# Shaping a minibinder against a CBS domain-containing protein

The surface covered by the binder is a largely hydrophobic patch, formed by helices and flanked by loops from both ends of the target chain. The target is a CBS domain-containing protein from Oceanospirillales, and the sequence shown may be a single domain of it.

Target sequence: MIGRIRSNSMERAIQAIIQQPVVCVGADDSIESVQQTLDKNRLHCVPVLDAQGGCFGVISAQDLVHFHVLNKNAKAERAWEACSHKVIEVASGASVREVAELMMAHHIHHVLIMEAGDILGIVSSVDIIRHCFDCMNL

Starting binder: NESEEFELAFLEEALRELLREFKEKLENAPPEQKQEVAETYFSKFEAIFEEHSSGNDSSGEFFKEFFKFISILLKLVKYFLLN

Modelled complex:
């Protein structure tokens, strides 16, 4: 039987590869707290929420490296000061292929996944690559 | 037909093994060698594509879909892991 590569592996909805529950941080959280959150949850990035629970931005591990290169105080500085505002939102039903192509077209490494106005999760290019290898049982 | 299904299963398994090998070599290679590893395996995939690309039957349809998948994966690796 042919089909170890399921014909719909890249056509699967992006929500199927999201890690749940979504981990977020607040805009007023300290950078130290954000760093601890990424480390504890073994995450590459995390959404930053405003006071209304909407997305203010995203902080990646690379953003934190840049922050520390600038020799800033992680206990004093807040998440809103270090986050990226180049956040592209995608519906939970978008296919893995569509998200991958969007990342390449916009030169971004992550997208925010939305369902009914709520943040469902965040997906990185590494997550998509891992999914592709997992579909091959690799 | 059974012969065609066997050939496609053999091709799929060969491609899967090549992908497994690629993943392992890429993950284990030091950063300065990752480009060379990728280029080696890209060439191997291209050779397999050229060998099987002329089919108008079900093997040709299987290979088209599988090649689309591999092409996307290789682009992602090239775009996000090598640059």
């Amino acid at each position: 039987m042919i089909g170890r590569i399921r014909s719909n592996s890249m056509e699967r909805a992006i929500q199927a590869i999201i890690q749940q529950p979504v981990v977020c941080v607040g805009a007023d959280d300290s950078i130290e707290s954000v760093q601890q959150t990424l480390d504890k949850n073994r995450l590459h990035c995390v959404p930053v929420l405003d006071a209304q629970g909407g997305c203010f931005g995203v902080i990646s591990a690379q953003d934190l490296v840049h922050f520390h290169v600038l020799n800033k105080n992680a206990k004093a500085e807040r998440a809103w000061e270090a986050c990226s505002h180049k956040v592209i939102e995608v519906a939970s039903g978008a296919s893995v292929r569509e998200v991958a192509e969007l990342m390449m077209a916009h030169h971004i490494h992550h997208v925010l996944i939305m369902e009914a106005g709520d943040i469902l999760g965040i997906v990185s290019s590494v997550d998509i690559i891992r999914h592709c290898f997992d579909c091959m049982n690799l | 037909n059974e012969s065609e299904e066997f050939e496609l299963a053999f091709l799929e398994e060969a491609l899967r093994e090549l992908l497994r090998e690629f993943k392992e070599k890429l993950e284990n290679a030091p950063p300065e060698q990752k480009q060379e590893v990728a280029e080696t395996y890209f060439s191997k995939f291209e050779a397999i594509f050229e060998e099987h690309s002329s089919g108008n039957d079900s093997s040709g349809e299987f290979f088209k879909e599988f090649f689309k998948f591999i092409s996307i994966l290789l682009k992602l690796v090239k775009y996000f892991l090598l640059n």

Every structure and outcome here is computed, and none is measured. The 83-residue minibinder meets the target through helices 1 and 3. Each variant is compared with the baseline, the best design up to that point. Changes always refer to binder residues.

## E13R, R16K and L76F

The predicted verdict on E13R, R16K and L76F together is weaker binding. In helix 1 of the baseline, E13 has no lasting contact, while R16 lies against target R4 and M136 and hydrogen-bonds to the M136 backbone. L76, in helix 3, nestles against target A100, M104 and I129. The variant has no reliable modelled placement, so the fault cannot be traced to one change.

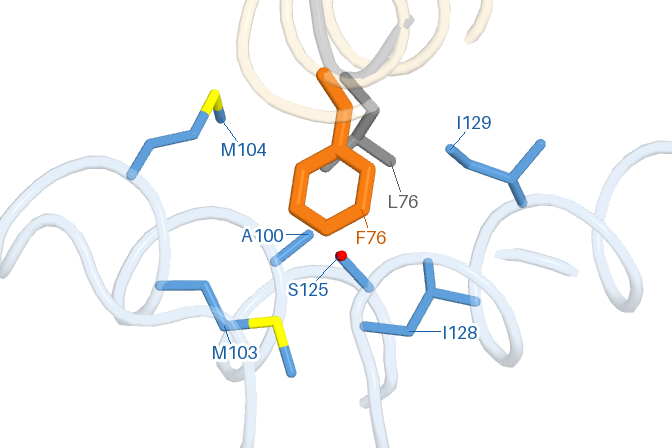
L76F beside target A100, M104, I128 and I129, with the old side chain gray, the new one orange and target residues blue. Here and below, any dashes link polar atoms that lie close in one sampled model; the text goes by what most predictions agree on, which may be fewer bonds.

## R16I

The R16I variant looks neither better nor worse than the baseline in predicted binding. Isoleucine removes a positive charge close to target R4, but gives up the backbone hydrogen bond and only grazes target M136 and L138. Relief from repulsion may roughly offset the lost contacts.

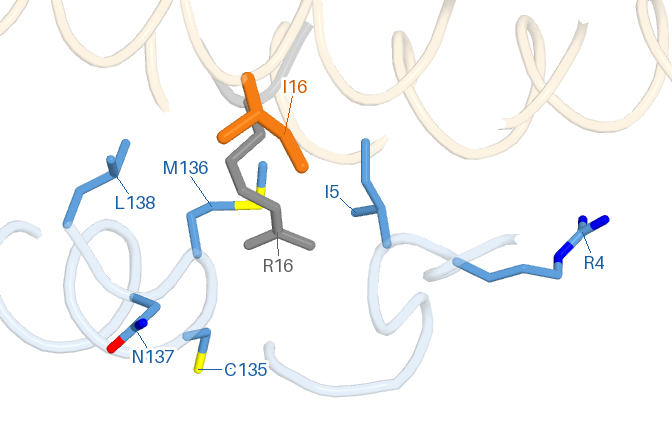
R16I with target R4, I5, M136 and L138.

## R16K, L19R and F66W

If R16K, L19R and F66W are introduced, binding is expected to weaken greatly. In the baseline, L19 rests on target M136 and L138, and F66, in helix 3, on target I5 and M136. Adding charge and bulk to this oily cluster could disrupt it, although the variant's position is too uncertain to show how.

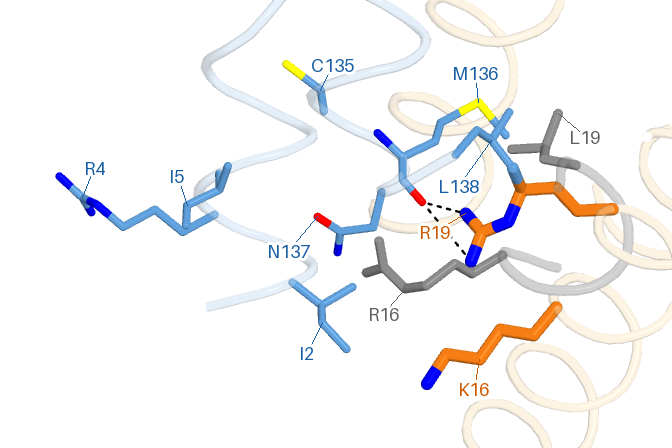
L19R and R16K near target R4, I5, M136 and L138.

## V77K

For V77K, the verdict is a drop in predicted binding. The valine, in helix 3, only brushes target I129, and the lysine variant finds no dependable placement. Even a lightly touching position may be a poor home for a charge when its neighbour is hydrophobic.

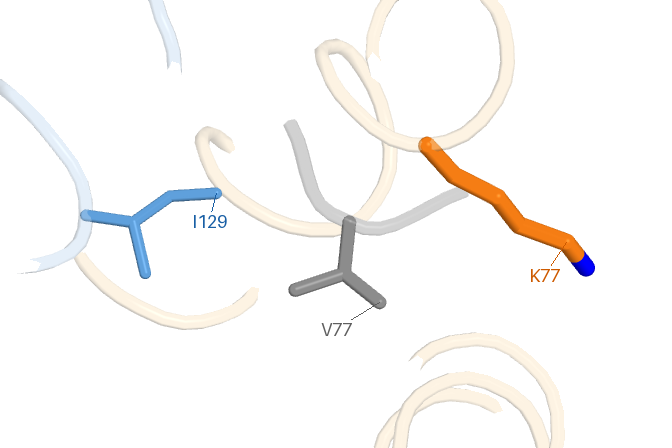
V77K next to target I129.

## L8F

The L8F variant appears level with the baseline in modelled binding. Leucine, early in helix 1, leans on target I2, whereas phenylalanine keeps no consistent contact. Elsewhere, binder F69 gains target I5 and binder Y79 loses its packing against target H107. The contact at position 8 seems to matter little.

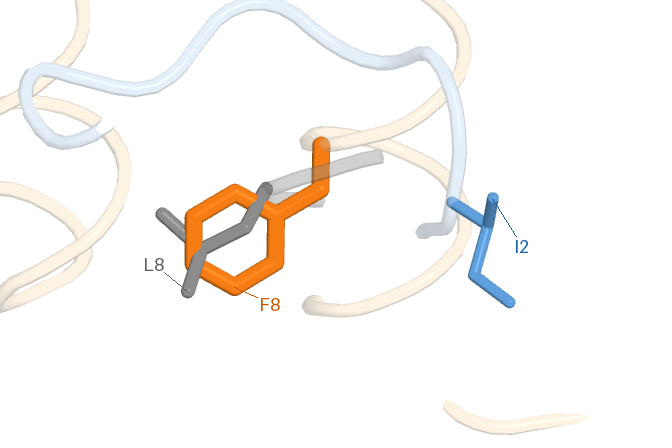
L8F next to target I2.

## Y79A

If Y79A is introduced, binding is predicted to improve. Tyrosine, near the end of helix 3, lies against target M104 and H107 and hydrogen-bonds to the latter. Alanine makes no steady contact, so the contacts do not explain the gain. The ring may carry a steric cost, or alanine may favor the helix. Y79A enters the baseline.

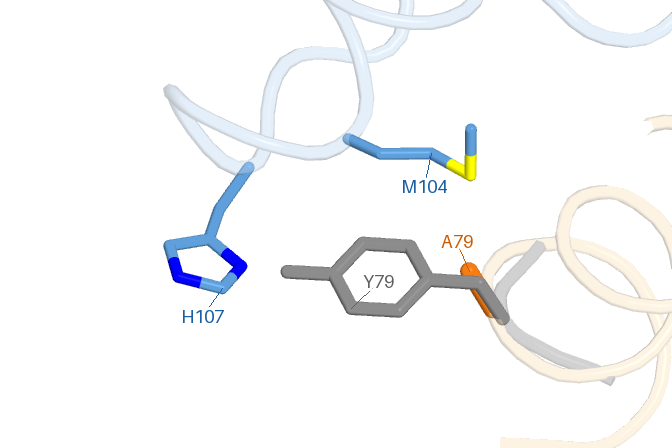
Y79A with target M104 and H107.

## L19K and L76Y

With L19K and L76Y, the computed verdict is poorer binding. Lysine loses leucine's contact with target L138 but hydrogen-bonds to the backbone of target F133 and M136. Tyrosine trades target I128 and I129 for M10 and C132, and the binder shifts on the surface. Both changes bring polar groups into hydrophobic surroundings, a cost the new hydrogen bonds may not repay.

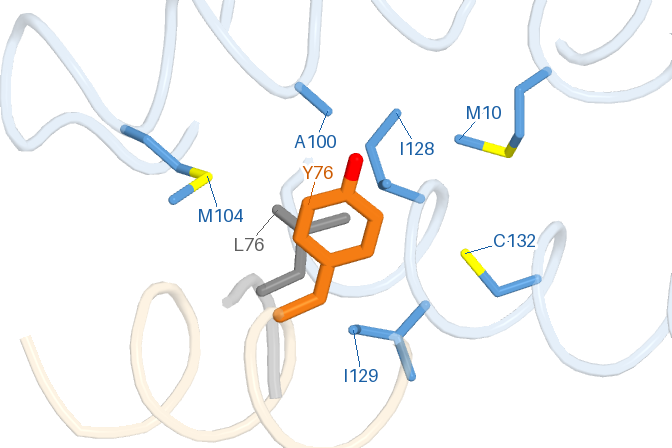
L76Y among target M10, A100, M104, I128, I129 and C132.

## K23I, E65L and L73F

The variant with K23I, E65L and L73F looks far worse than the baseline in predicted binding. K23, in helix 1, normally lies along target F133 and L138 and hydrogen-bonds to the L138 backbone. In helix 3, E65 hydrogen-bonds to target S7, and L73 sits on target C132 and F133. The replacements cannot form those side-chain bonds, and the ring may crowd position 73, but no trustworthy complex emerges to separate these effects.

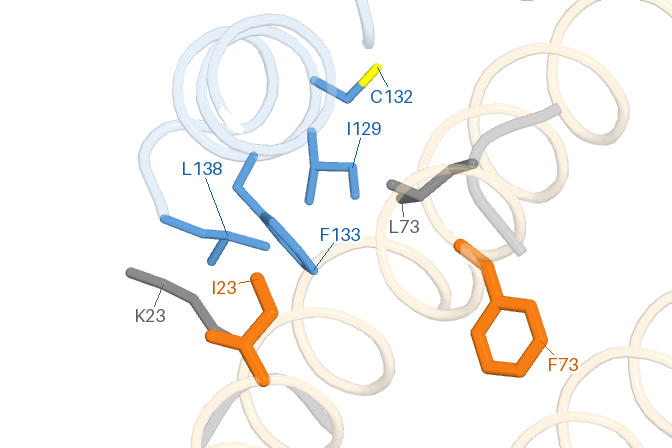
L73F and K23I, overlaid on the baseline's pose, with target I129, C132, F133 and L138.

## L8M, E65Q and L73M

If L8M, E65Q and L73M are introduced, predicted binding falls sharply, and the binder's placement is again uncertain. L8 only skims target R4 in this baseline, which casts more suspicion on E65 at target S7 and L73 at target C132 and F133. Both positions also change in the preceding variant, but neither is tested alone.

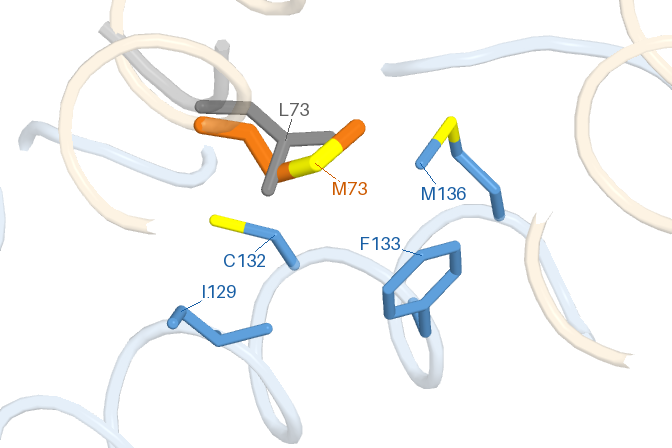
L73M with target I129, C132, F133 and M136.

## K75R

The verdict on K75R is stronger predicted binding. Lysine, in helix 3, rests on target M104. Arginine keeps that contact and adds a salt bridge to target E101, plausibly because its longer reach and broad charged tip suit the carboxylate. K75R is carried forward.

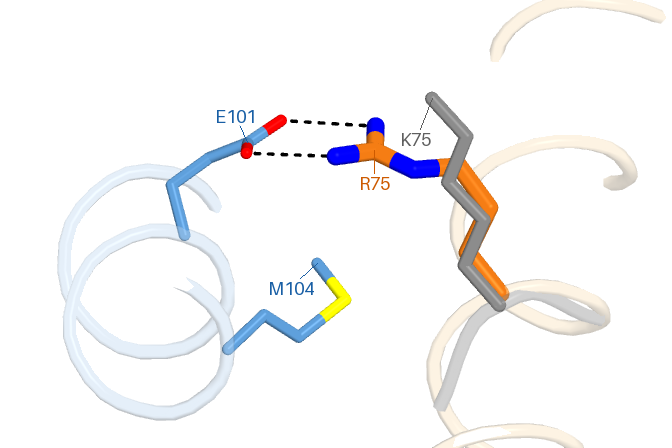
K75R with target E101 and M104.

## L19A and F66E

The L19A and F66E variant looks like a weaker binder than the baseline in the prediction. Alanine still meets target M136 but no longer reaches L138. Glutamate gives up phenylalanine's packing on target I5 and M136, making only glancing contact with I5 and S7. Thinner hydrophobic cover is a likely cause, though the two changes cannot be weighed separately.

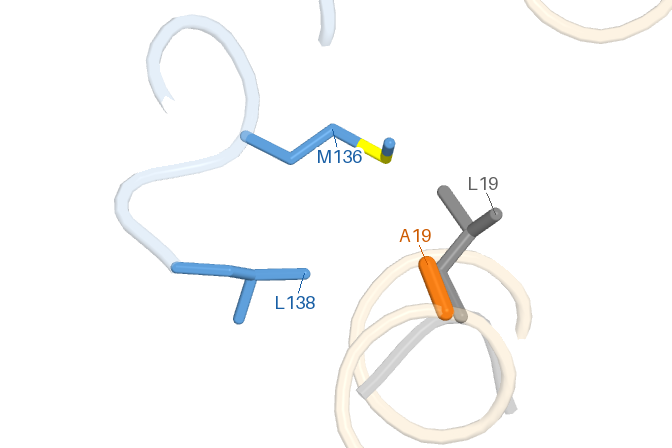
L19A with target M136 and L138.

## L76F

If L76F is introduced alone, binding is expected to weaken. The ring keeps leucine's partners, target A100, M104 and I129, and adds M103, S125 and I128. However, the salt bridge from binder R75 to target E101 disappears. Extra bulk may displace the helix, so touching more residues need not mean a better fit.

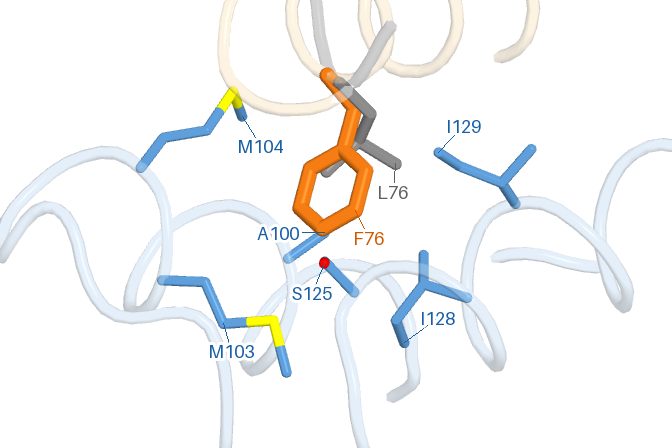
L76F among target A100, M103, M104, S125, I128 and I129.

## R16L, S59E and F66E

For R16L, S59E and F66E together, the predicted verdict is improved binding. L16 exchanges arginine's backbone hydrogen bond for packing on target R4, I5 and M136. E66 loses target M136, but keeps I5 and forms a salt bridge with target R6. Position 59, in helix 3, has no stable contact before or after.

Binder L15 and L19 also gain target I5, and binder E12 hydrogen-bonds to the backbone of target G3. A less positive binder face plausibly suits this arginine-bearing loop. Since F66E also appears in a losing variant, its effect may depend on its neighbours. All three changes join the baseline, with the credit undivided.

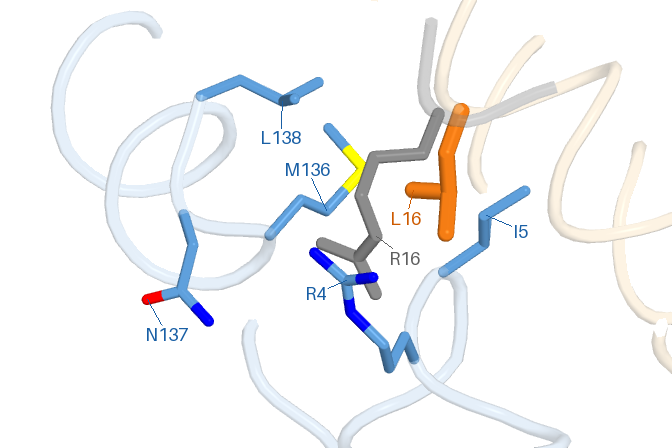
R16L with target R4, I5, M136 and L138.

## I72F and F80V

The I72F and F80V variant looks better than the baseline in computed binding. Both positions lie in helix 3. F72 keeps target M10, leaves R97 and spreads onto A100, E101 and M104. V80 surrenders phenylalanine's broad packing, including target M103, M104 and I108, and makes only light contacts. Binder N83 now hydrogen-bonds to target H109. Moving the aromatic bulk along the helix may let it seat better, and both changes are kept.

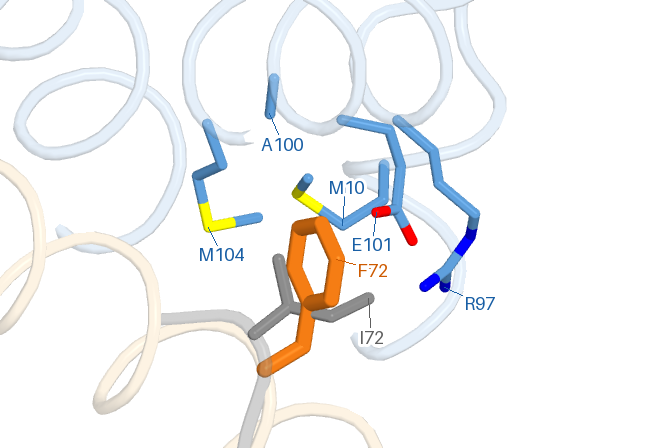
I72F among target M10, R97, A100, E101 and M104.

## E12L, L15F and L76F

If E12L, L15F and L76F are introduced, modelled binding weakens greatly. E12, in helix 1, hydrogen-bonds to the backbone of target G3, R4 and I5, whereas leucine merely grazes target I2. F15 loses leucine's contact with target I5. The salt bridge from binder E13 to target R4 also goes, as does binder L16's packing on R4 and I5. F76 again touches more of its pocket, but release of the target's N-terminal loop probably deepens the loss.

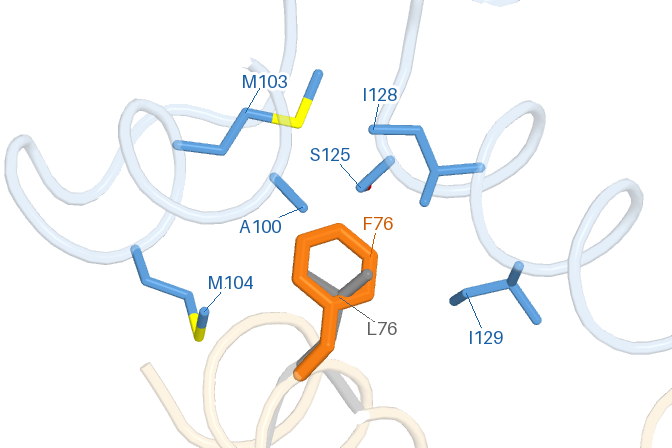
L76F with target A100, M103, M104, S125, I128 and I129.

## L76W

The verdict on L76W is much weaker predicted binding. Leucine fits among target A100, M104, I128 and I129, while the tryptophan variant cannot be placed with confidence. Together with the phenylalanine and tyrosine variants, this suggests a pocket too tight for an aromatic ring.

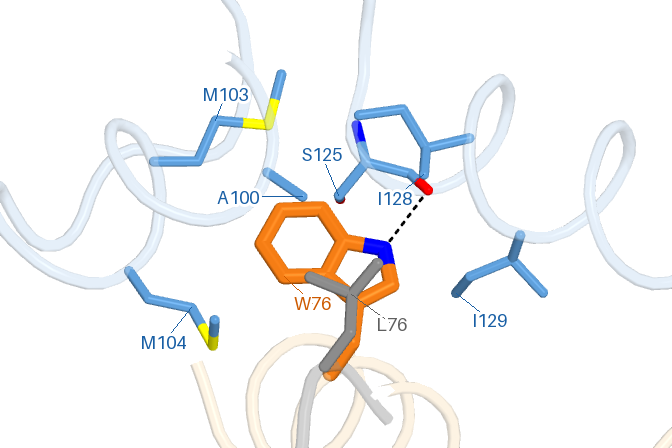
L76W among target A100, M103, M104, S125, I128 and I129.

## P31D

The P31D variant looks about equal to the baseline in predicted binding. This position lies in helix 2, away from the target, and neither side chain forms a lasting contact. The baseline keeps its proline.

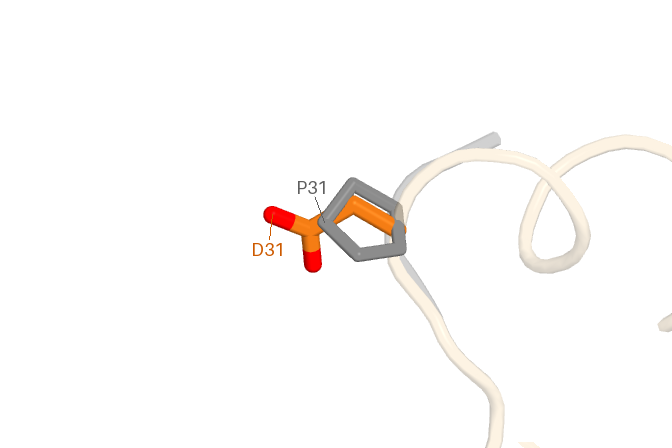
P31D, with no target residue close enough to be drawn.

## The final design

The best design carries R16L, S59E, F66E, I72F, K75R, Y79A and F80V. Its predicted binding is far better than that of the starting design, and its interface is modelled with confidence.

Final binder: NESEEFELAFLEEALLELLREFKEKLENAPPEQKQEVAETYFSKFEAIFEEHSSGNDSEGEFFKEEFKFISFLLRLVKAVLLN

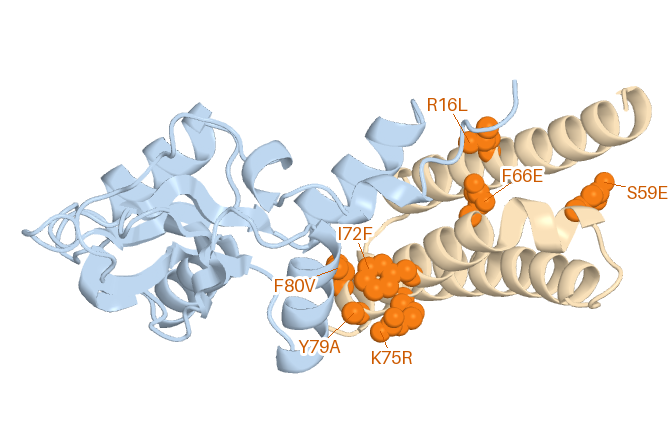
The final complex, with the target pale blue, the binder pale orange and side chains that differ from the start shown as orange spheres.

## What the target wants

The predictions favor a hydrophobic centre with closely fitting side chains. Binder L19, F69 and L73 cover the target helix bearing C132, F133 and M136. F72 spans target M10 and M104, and L76 fills the pocket between target A100, M104, I128 and I129. Alanine is favored over tyrosine at binder position 79, and valine works at 80 alongside F72.

At the target's N-terminal loop, the models favor acidic and aliphatic partners. Binder E12 bonds to the backbone, E13 pairs with target R4, and L15 and L16 cover target I5. Binder E66 also rests on I5, although its salt bridge to R6 is absent from the final model. Around the rim, binder R75 pairs with target E101, while binder K23 and N83 hydrogen-bond to target L138 and H109.

The clearest things to avoid, as predicted, are aromatic rings at binder position 76 and lysine at 77. Replacing E12, L15, L19, K23, E65 or L73 also looks risky, though that evidence comes only from combined changes.